Student: The target is the Stage 0 sporulation protein A homolog from Lachnospiraceae: MFNLSLIEGKILKKILIVEDGVTFLGLLSHVLRNQFEIYEACGVNEALKLLENISVDLICSDYNMPGGTGLELLEQLHRSGKKIPFILMSGTEDSFVTHSVKFYGGTFCNKTDSDLLTTIRKKANCE

The starting design is a 65-residue minibinder: MKEEKKELIEKVESYLEKISGKVKDPEVRLALKLLLQIARETDDLEEIRKLFRFLEKSVEKKERQ

Computed backbone of the complex, before any changes:
């Protein structure tokens, strides 16, 4: 006996969340974990090391982190030829950052936007 | 049940407004805004209350610093 809903849910899209704020990271991971397979990193170096061993369908990274920015992470992935969908989250909007993210093929999202979860879900499922 | 959810959301919004000028680190404020997004998606009020209480404690910890 075979259940179609089990087939549709058996392969969860994989999201890497890169965020140094433990409270925000924990909450974001909690809400998304019922729909996605969540991987967590607290900074650029941990994220890059994790990506050596796993494939993900979306990277959702904070901008300002100790040891490097999410834009630097995106730039490094771009240079390595990786075309992983990428959301850069920031609490402020800066035109240089926004244009740079688009140049490297990523998506910018303001962390204060009420659409953050919707944006993450759309990107993870569409690409 | 809808009335209880509305009251809880208003409580979170009021708390967020109260602390917005007091806590310099934006992490907890951003987490409270995310909680409001979560609350629009679920009717599990105990889960929302649990997460809110967790965030309130995070604010108390940062204010002591």
């Amino acid at each position: 006996m075979f259940n179609l809903s089990l087939i549709e849910g058996k392969i969860l899209k994989k999201i890497l969340i890169v965020e140094d704020g433990v409270t925000f990271l924990g909450l974001l991971s909690h809400v998304l974990r019922n729909q996605f397979e969540i991987y967590e990193a607290c900074g650029v170096n941990e994220a890059l090391k994790l990506l050596e061993n796993i494939s993900v369908d979306l990277i959702c990274s904070d901008y300002n982190m100790p040891g490097g920015t999410g834009l630097e992470l995106l730039e490094q992935l771009h240079r390595s030829g990786k075309k992983i969908p990428f959301i850069l989250m920031s609490g402020t909007e800066d035109s240089f950052v926004t244009h740079s993210v688009k140049f490297y093929g990523g998506t910018f999202c303001n962390k204060t936007d009420s659409d953050l979860l919707t944006t993450i879900r759309k990107k993870a499922n569409c690409e | 049940m809808k009335e209880e959810k509305k009251e809880l959301i208003e409580k979170v919004e009021s708390y967020l407004e109260k602390i917005s000028g007091k806590v310099k680190d934006p992490e907890v404020r951003l987490a409270l805004k995310l909680l409001l997004q979560i609350a629009r998606e679920t009717d599990d009020l105990e889960e929302i209350r649990k997460l809110f209480r967790f965030l309130e404690k995070s604010v108390e910890k940062k204010e002591r610093q």

Where do they meet?

Tutor: The binder's second and third helices face a largely hydrophobic target surface, including F24, L27, L28, V31 and L117, bordered by T23, H30, R121 and the K111–D115 loop. All structures and binding outcomes here are computed, not measured.

Student: If a variant with L30->N, Q37->I and E41->T were built, would it beat the starting design?

Tutor: Probably not; they are predicted to be about even, so the start remains the incumbent. N30 loses target K111, I37 trades a backbone hydrogen bond to target D113 for contact with L117, and T41 gives up the salt bridge to target R121. Those polar links seem dispensable in this combination.

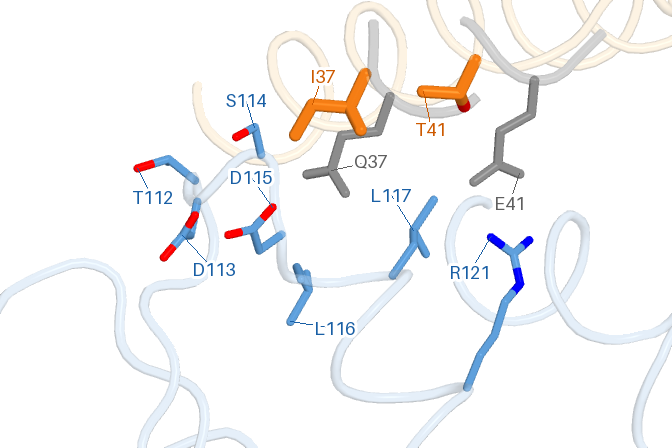
Q37->I and E41->T near target D113, L117 and R121, with old side chains gray, new ones orange and target residues blue. The close-ups each come from a single predicted structure, whose polar contacts are dashed; the text goes by what most predictions agree on, which may be fewer bonds.

Student: Is binding worse or better with L30->F and E47->L?

Tutor: Neither; predicted binding is about the same, and the incumbent stays. F30 keeps target F24 and K111 and also reaches G91 and T112, while L47 loses the hydrogen bond to target H30. A gain and a loss may cancel.

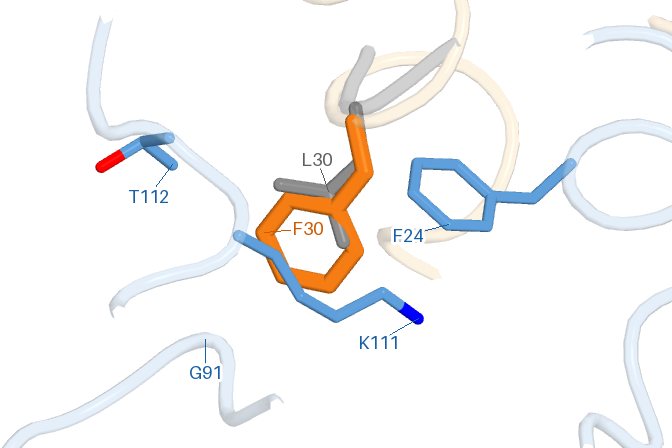
L30->F with target F24, G91, K111 and T112.

Student: With E41->A and L51->T, does the binder hold on as well?

Tutor: No, it is predicted to hold far less well, with no reliable docking. Alanine cannot bridge to target R121, and threonine replaces a leucine resting against target L27 and H30. Round one tolerated losing that bridge, so I tentatively suspect the polar threonine.

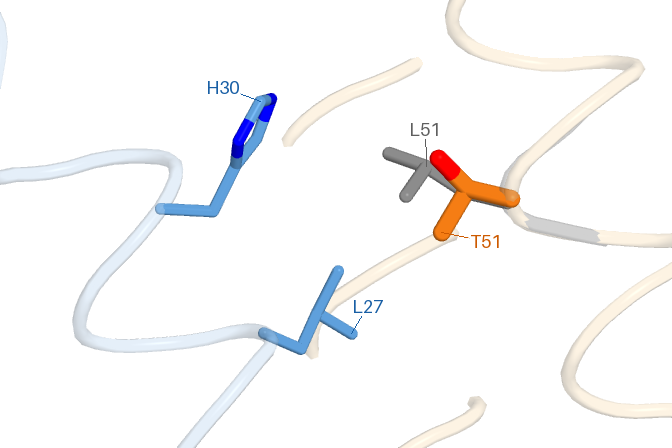
L51->T, laid onto the earlier design's pose, near target L27 and H30.

Student: Are L30->H, L35->V and E41->T likely to make it stickier?

Tutor: No, it is predicted to be less sticky. H30 on the binder adds target T112 and V35 meets target L27, but binder I38 loses that leucine and the R121 bridge goes. Round one survived both losses, so the contacts don't settle the cause.

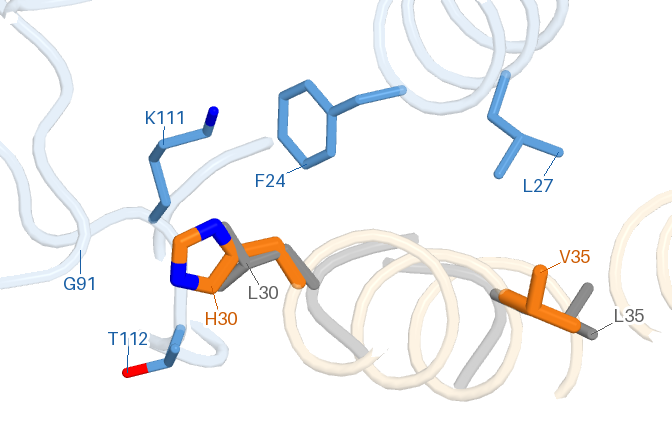
L30->H and L35->V near target F24, L27, K111 and T112.

Student: Would E27->M, R40->E and F54->Y beat the incumbent?

Tutor: Probably not; the prediction falls far short and gives no dependable complex. Binder E27 accepts hydrogen bonds from the backbone of target V22, T23 and F24, which methionine cannot replicate. That is a plausible cause, though binder F54, against target T23, and the noncontacting R40 change too.

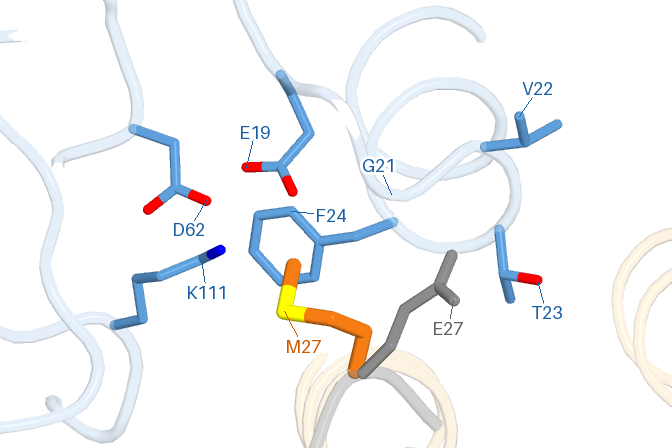
E27->M near target G21, V22, T23 and F24.

Student: Worse or better with L34->R and F54->T?

Tutor: Far worse, as modelled, and the placement is uncertain. Binder L34 nestles among target F24, L27, L28 and L117, where burying a charge should be costly. Threonine also removes the ring that meets target T23.

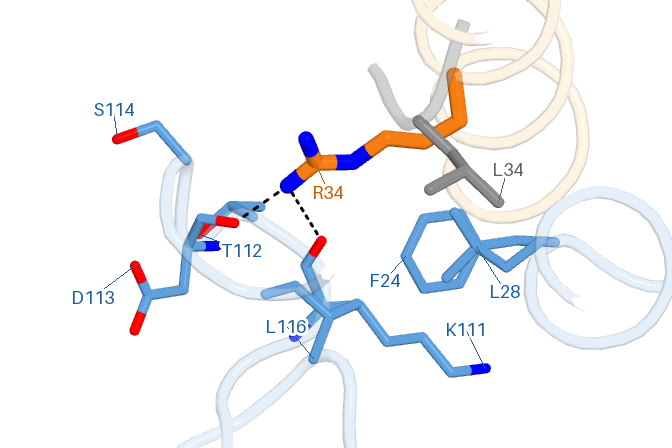
L34->R near target F24, L28 and the K111–S114 stretch.

Student: Does it still hold on with Q37->Y and I38->M?

Tutor: The predicted hold is far weaker, without a convincing pose. Binder Q37 bonds to the backbone of target D113, and binder I38 fits against target L27 and V31. The bulky ring or the longer methionine may fit poorly.

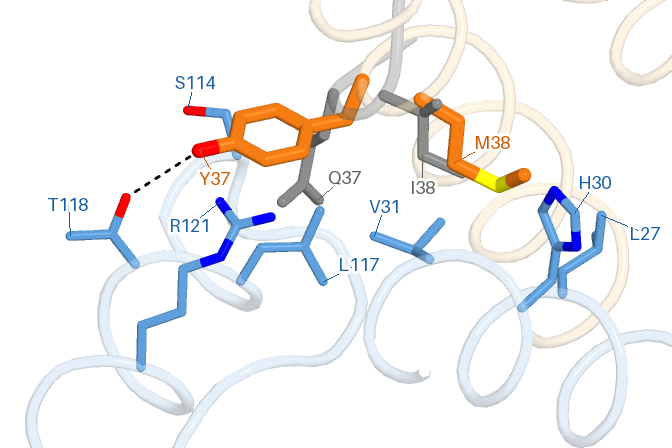
Q37->Y and I38->M near target L27, V31, S114 and L117.

Student: Should R40->Q and L55->R make it stickier?

Tutor: No, expect it to be far less sticky, with no trustworthy arrangement. Binder R40 has no lasting contact and L55 only grazes target T23 and L27, so lost contacts explain little. Arginine may put charge too near the hydrophobic patch.

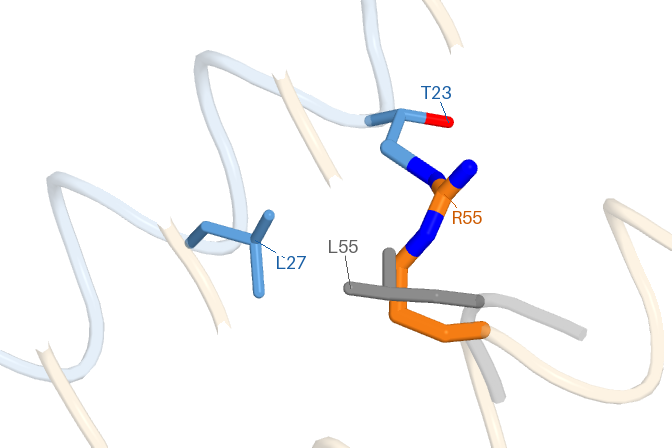
L55->R near target T23 and L27.

Student: Would a design with E47->K and F54->M come out ahead?

Tutor: Probably not; it falls short in the prediction. K47 loses the hydrogen bond to target H30, M54 loses target T23, and binder A31 slips off target F24. A flexible methionine may replace the flat ring poorly.

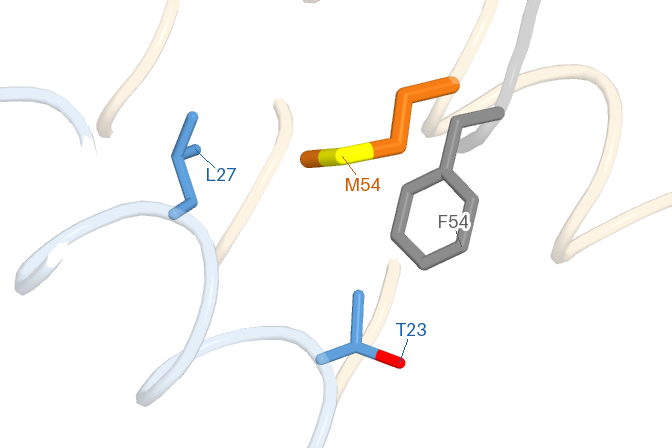
F54->M near target T23 and L27.

Student: Is binding worse or better with L30->F and K50->E?

Tutor: Better, by prediction, and both changes enter the incumbent. F30 again spreads across target F24, G91, K111 and T112, this time with binder E47 retained. Position 50 has no steady contact either way, so the ring is the visible gain, though the charge reversal may contribute.

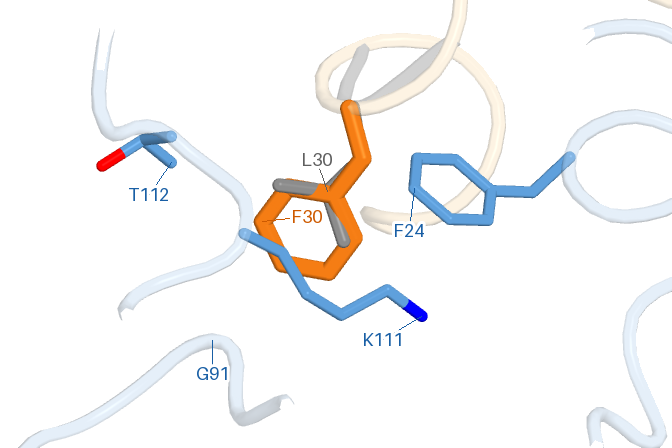
L30->F against target F24, G91, K111 and T112.

Student: With I38->L and E41->Q, does it hold as well as before?

Tutor: No, the modelled hold is weaker. L38 keeps target V31 but loses L27, and Q41 reduces the salt bridge with target R121 to a hydrogen bond. Binder F54 and S58 also leave target T23, suggesting a wider shift in fit.

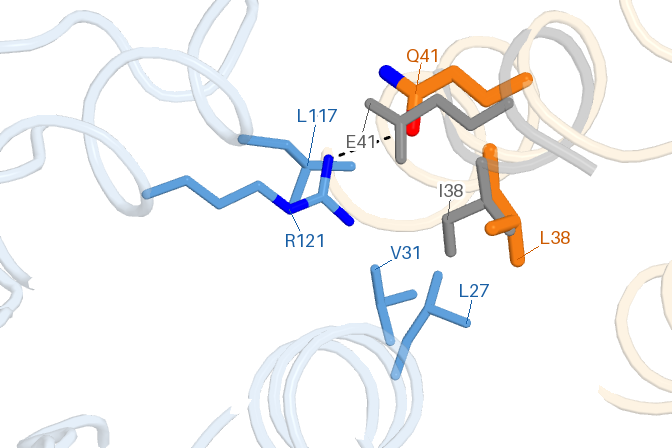
I38->L and E41->Q near target L27, V31 and R121.

Student: Are E27->D and K33->A likely to add stickiness?

Tutor: Yes, it is predicted to be stickier, and both are kept. D27 preserves the backbone bonds to target V22, T23 and F24 and adds a hydrogen bond to T23, despite the like charge of target E19 nearby. A33 still touches target T112. The shorter acid may seat the binder better, since its F54 gains target G26 and L27, although its I38 and L51 lose that leucine.

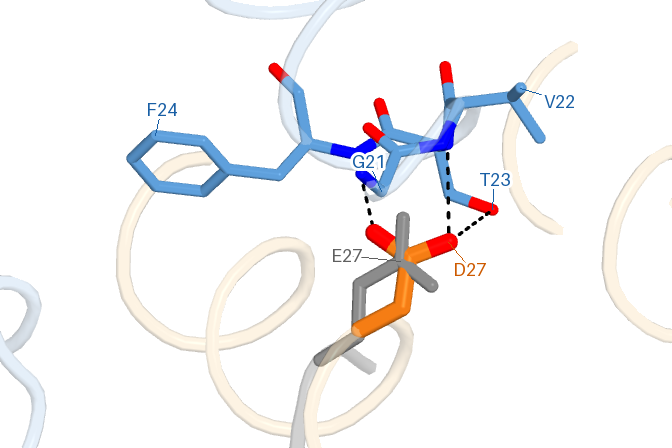
E27->D with target G21, V22, T23 and F24.

Student: Would F30->W and Q37->R beat this incumbent?

Tutor: Probably not; predicted binding is weaker. W30 reaches the same target residues as F30. R37 bonds to the backbone of target S114 but loses glutamine's bonds to D113 and L117, so it may suit that loop less well.

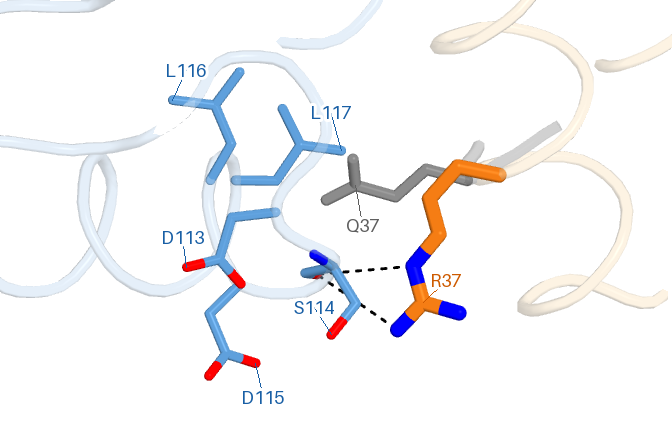
Q37->R near target D113, S114 and L117.

Student: Worse or better with D27->E, E47->D and L51->V?

Tutor: Worse, as computed. E27 loses the backbone bond to target V22 and the extra bond to T23. D47 has no steady partner, V51 trades target H30 for L27, and binder F54 leaves target T23 and G26. This fits a preference for aspartate at 27, without isolating it.

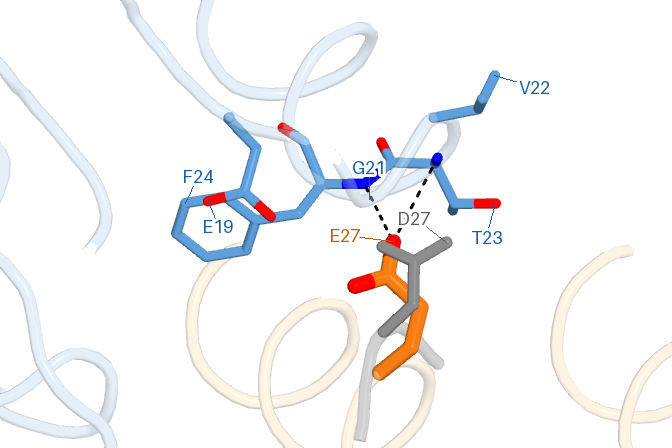
D27->E near target E19, V22, T23 and F24.

Student: Does it hold as well with D27->R, F30->W and E50->N?

Tutor: No, the predicted hold is far weaker. R27 forms a salt bridge with target D20 but abandons the backbone bonds, W30 loses target T112, and N50 stays out of contact. The new bridge apparently cannot make up for the losses.

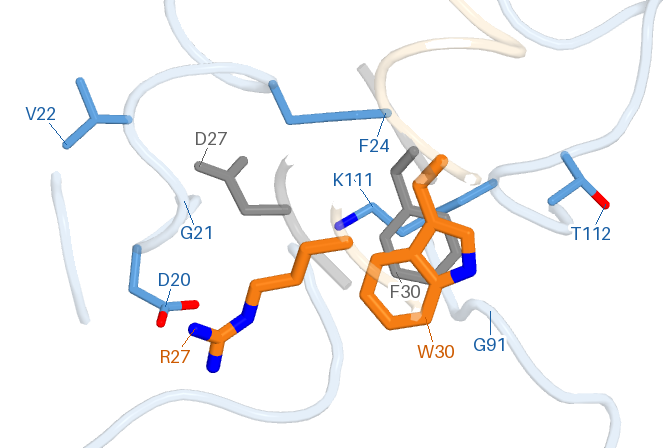
D27->R and F30->W near target D20, V22, F24 and K111.

Student: Should T42->E and E47->M make it stickier?

Tutor: Yes, stickier in the prediction, and both carry forward. E42, in a binder loop previously out of contact, touches target V31 and takes over the R121 salt bridge from binder E41. M47 lies against target H30 and V31, where glutamate by now only brushed H30. Together they seem to extend the interface.

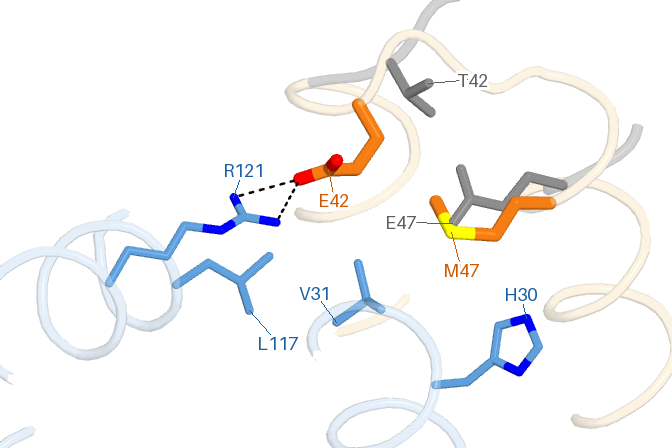
T42->E and E47->M with target H30, V31 and R121.

Student: Would A31->G, L35->M and E41->T outdo the incumbent?

Tutor: Most likely, yes; predicted binding improves and all are adopted. G31 only skims target T23, which alanine pressed against, M35 keeps target L27, and binder L51 gains target V31. T41 probably costs little now that E42 pairs with target R121. The contacts don't single out a cause.

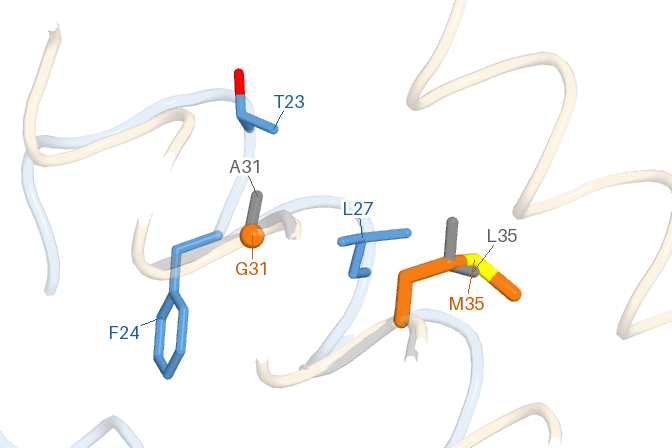
A31->G and L35->M near target T23, F24 and L27.

Student: Is binding worse or better with E17->A and L51->A?

Tutor: Neither; the prediction is about level, so the incumbent stands. Binder position 17 is away from the interface. A51 gives up most of leucine's contact with target L27, H30 and V31, but binder M47 gains a backbone hydrogen bond to target H30 and E50 now touches it, perhaps compensating.

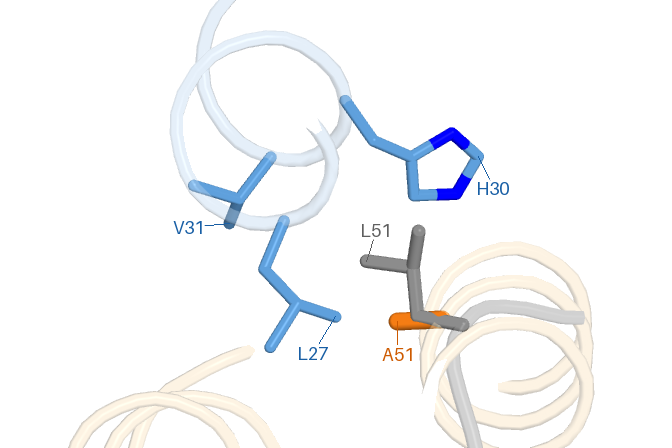
L51->A near target L27, H30 and V31.

Student: Which design is best overall?

Tutor: The one from round seventeen, predicted to bind far better than the start, with a confidently modelled interface. It carries E27->D, L30->F, A31->G, K33->A, L35->M, E41->T, T42->E, E47->M and K50->E: MKEEKKELIEKVESYLEKISGKVKDPDVRFGLALMLQIARTEDDLEMIRELFRFLEKSVEKKERQ

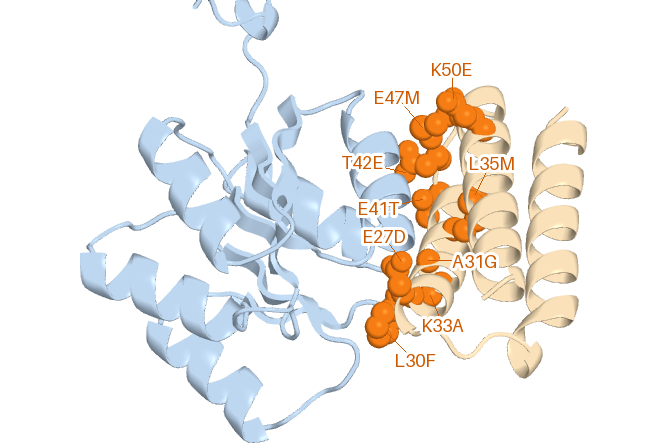
The final complex, target pale blue and binder pale orange, with side chains that differ from the start as orange spheres.

Student: So what does this target want from a binder?

Tutor: The predictions favor a hydrophobic center with well-placed polar edges. Binder L34, M35 and I38 cover the patch formed by target F24, L27, L28, V31 and L117. Phenylalanine at 30 reaches from target F24 to K111 and T112, and another at 54 lies over target T23, G26 and L27. M47 and L51 cover target H30 and V31, though alanine can serve at 51 in the final setting.

At the edges, they favor a short acid at 27 for the target's V22–F24 backbone, glutamine at 37 for the backbone of target D113, L116 and L117, and glutamate at 42 for target R121. Since changes always came in groups, the warnings are tentative: avoid arginine at 27, 34, 37 or 55, methionine at 27, tyrosine at 37, threonine at 51, and replacing I38 or F54.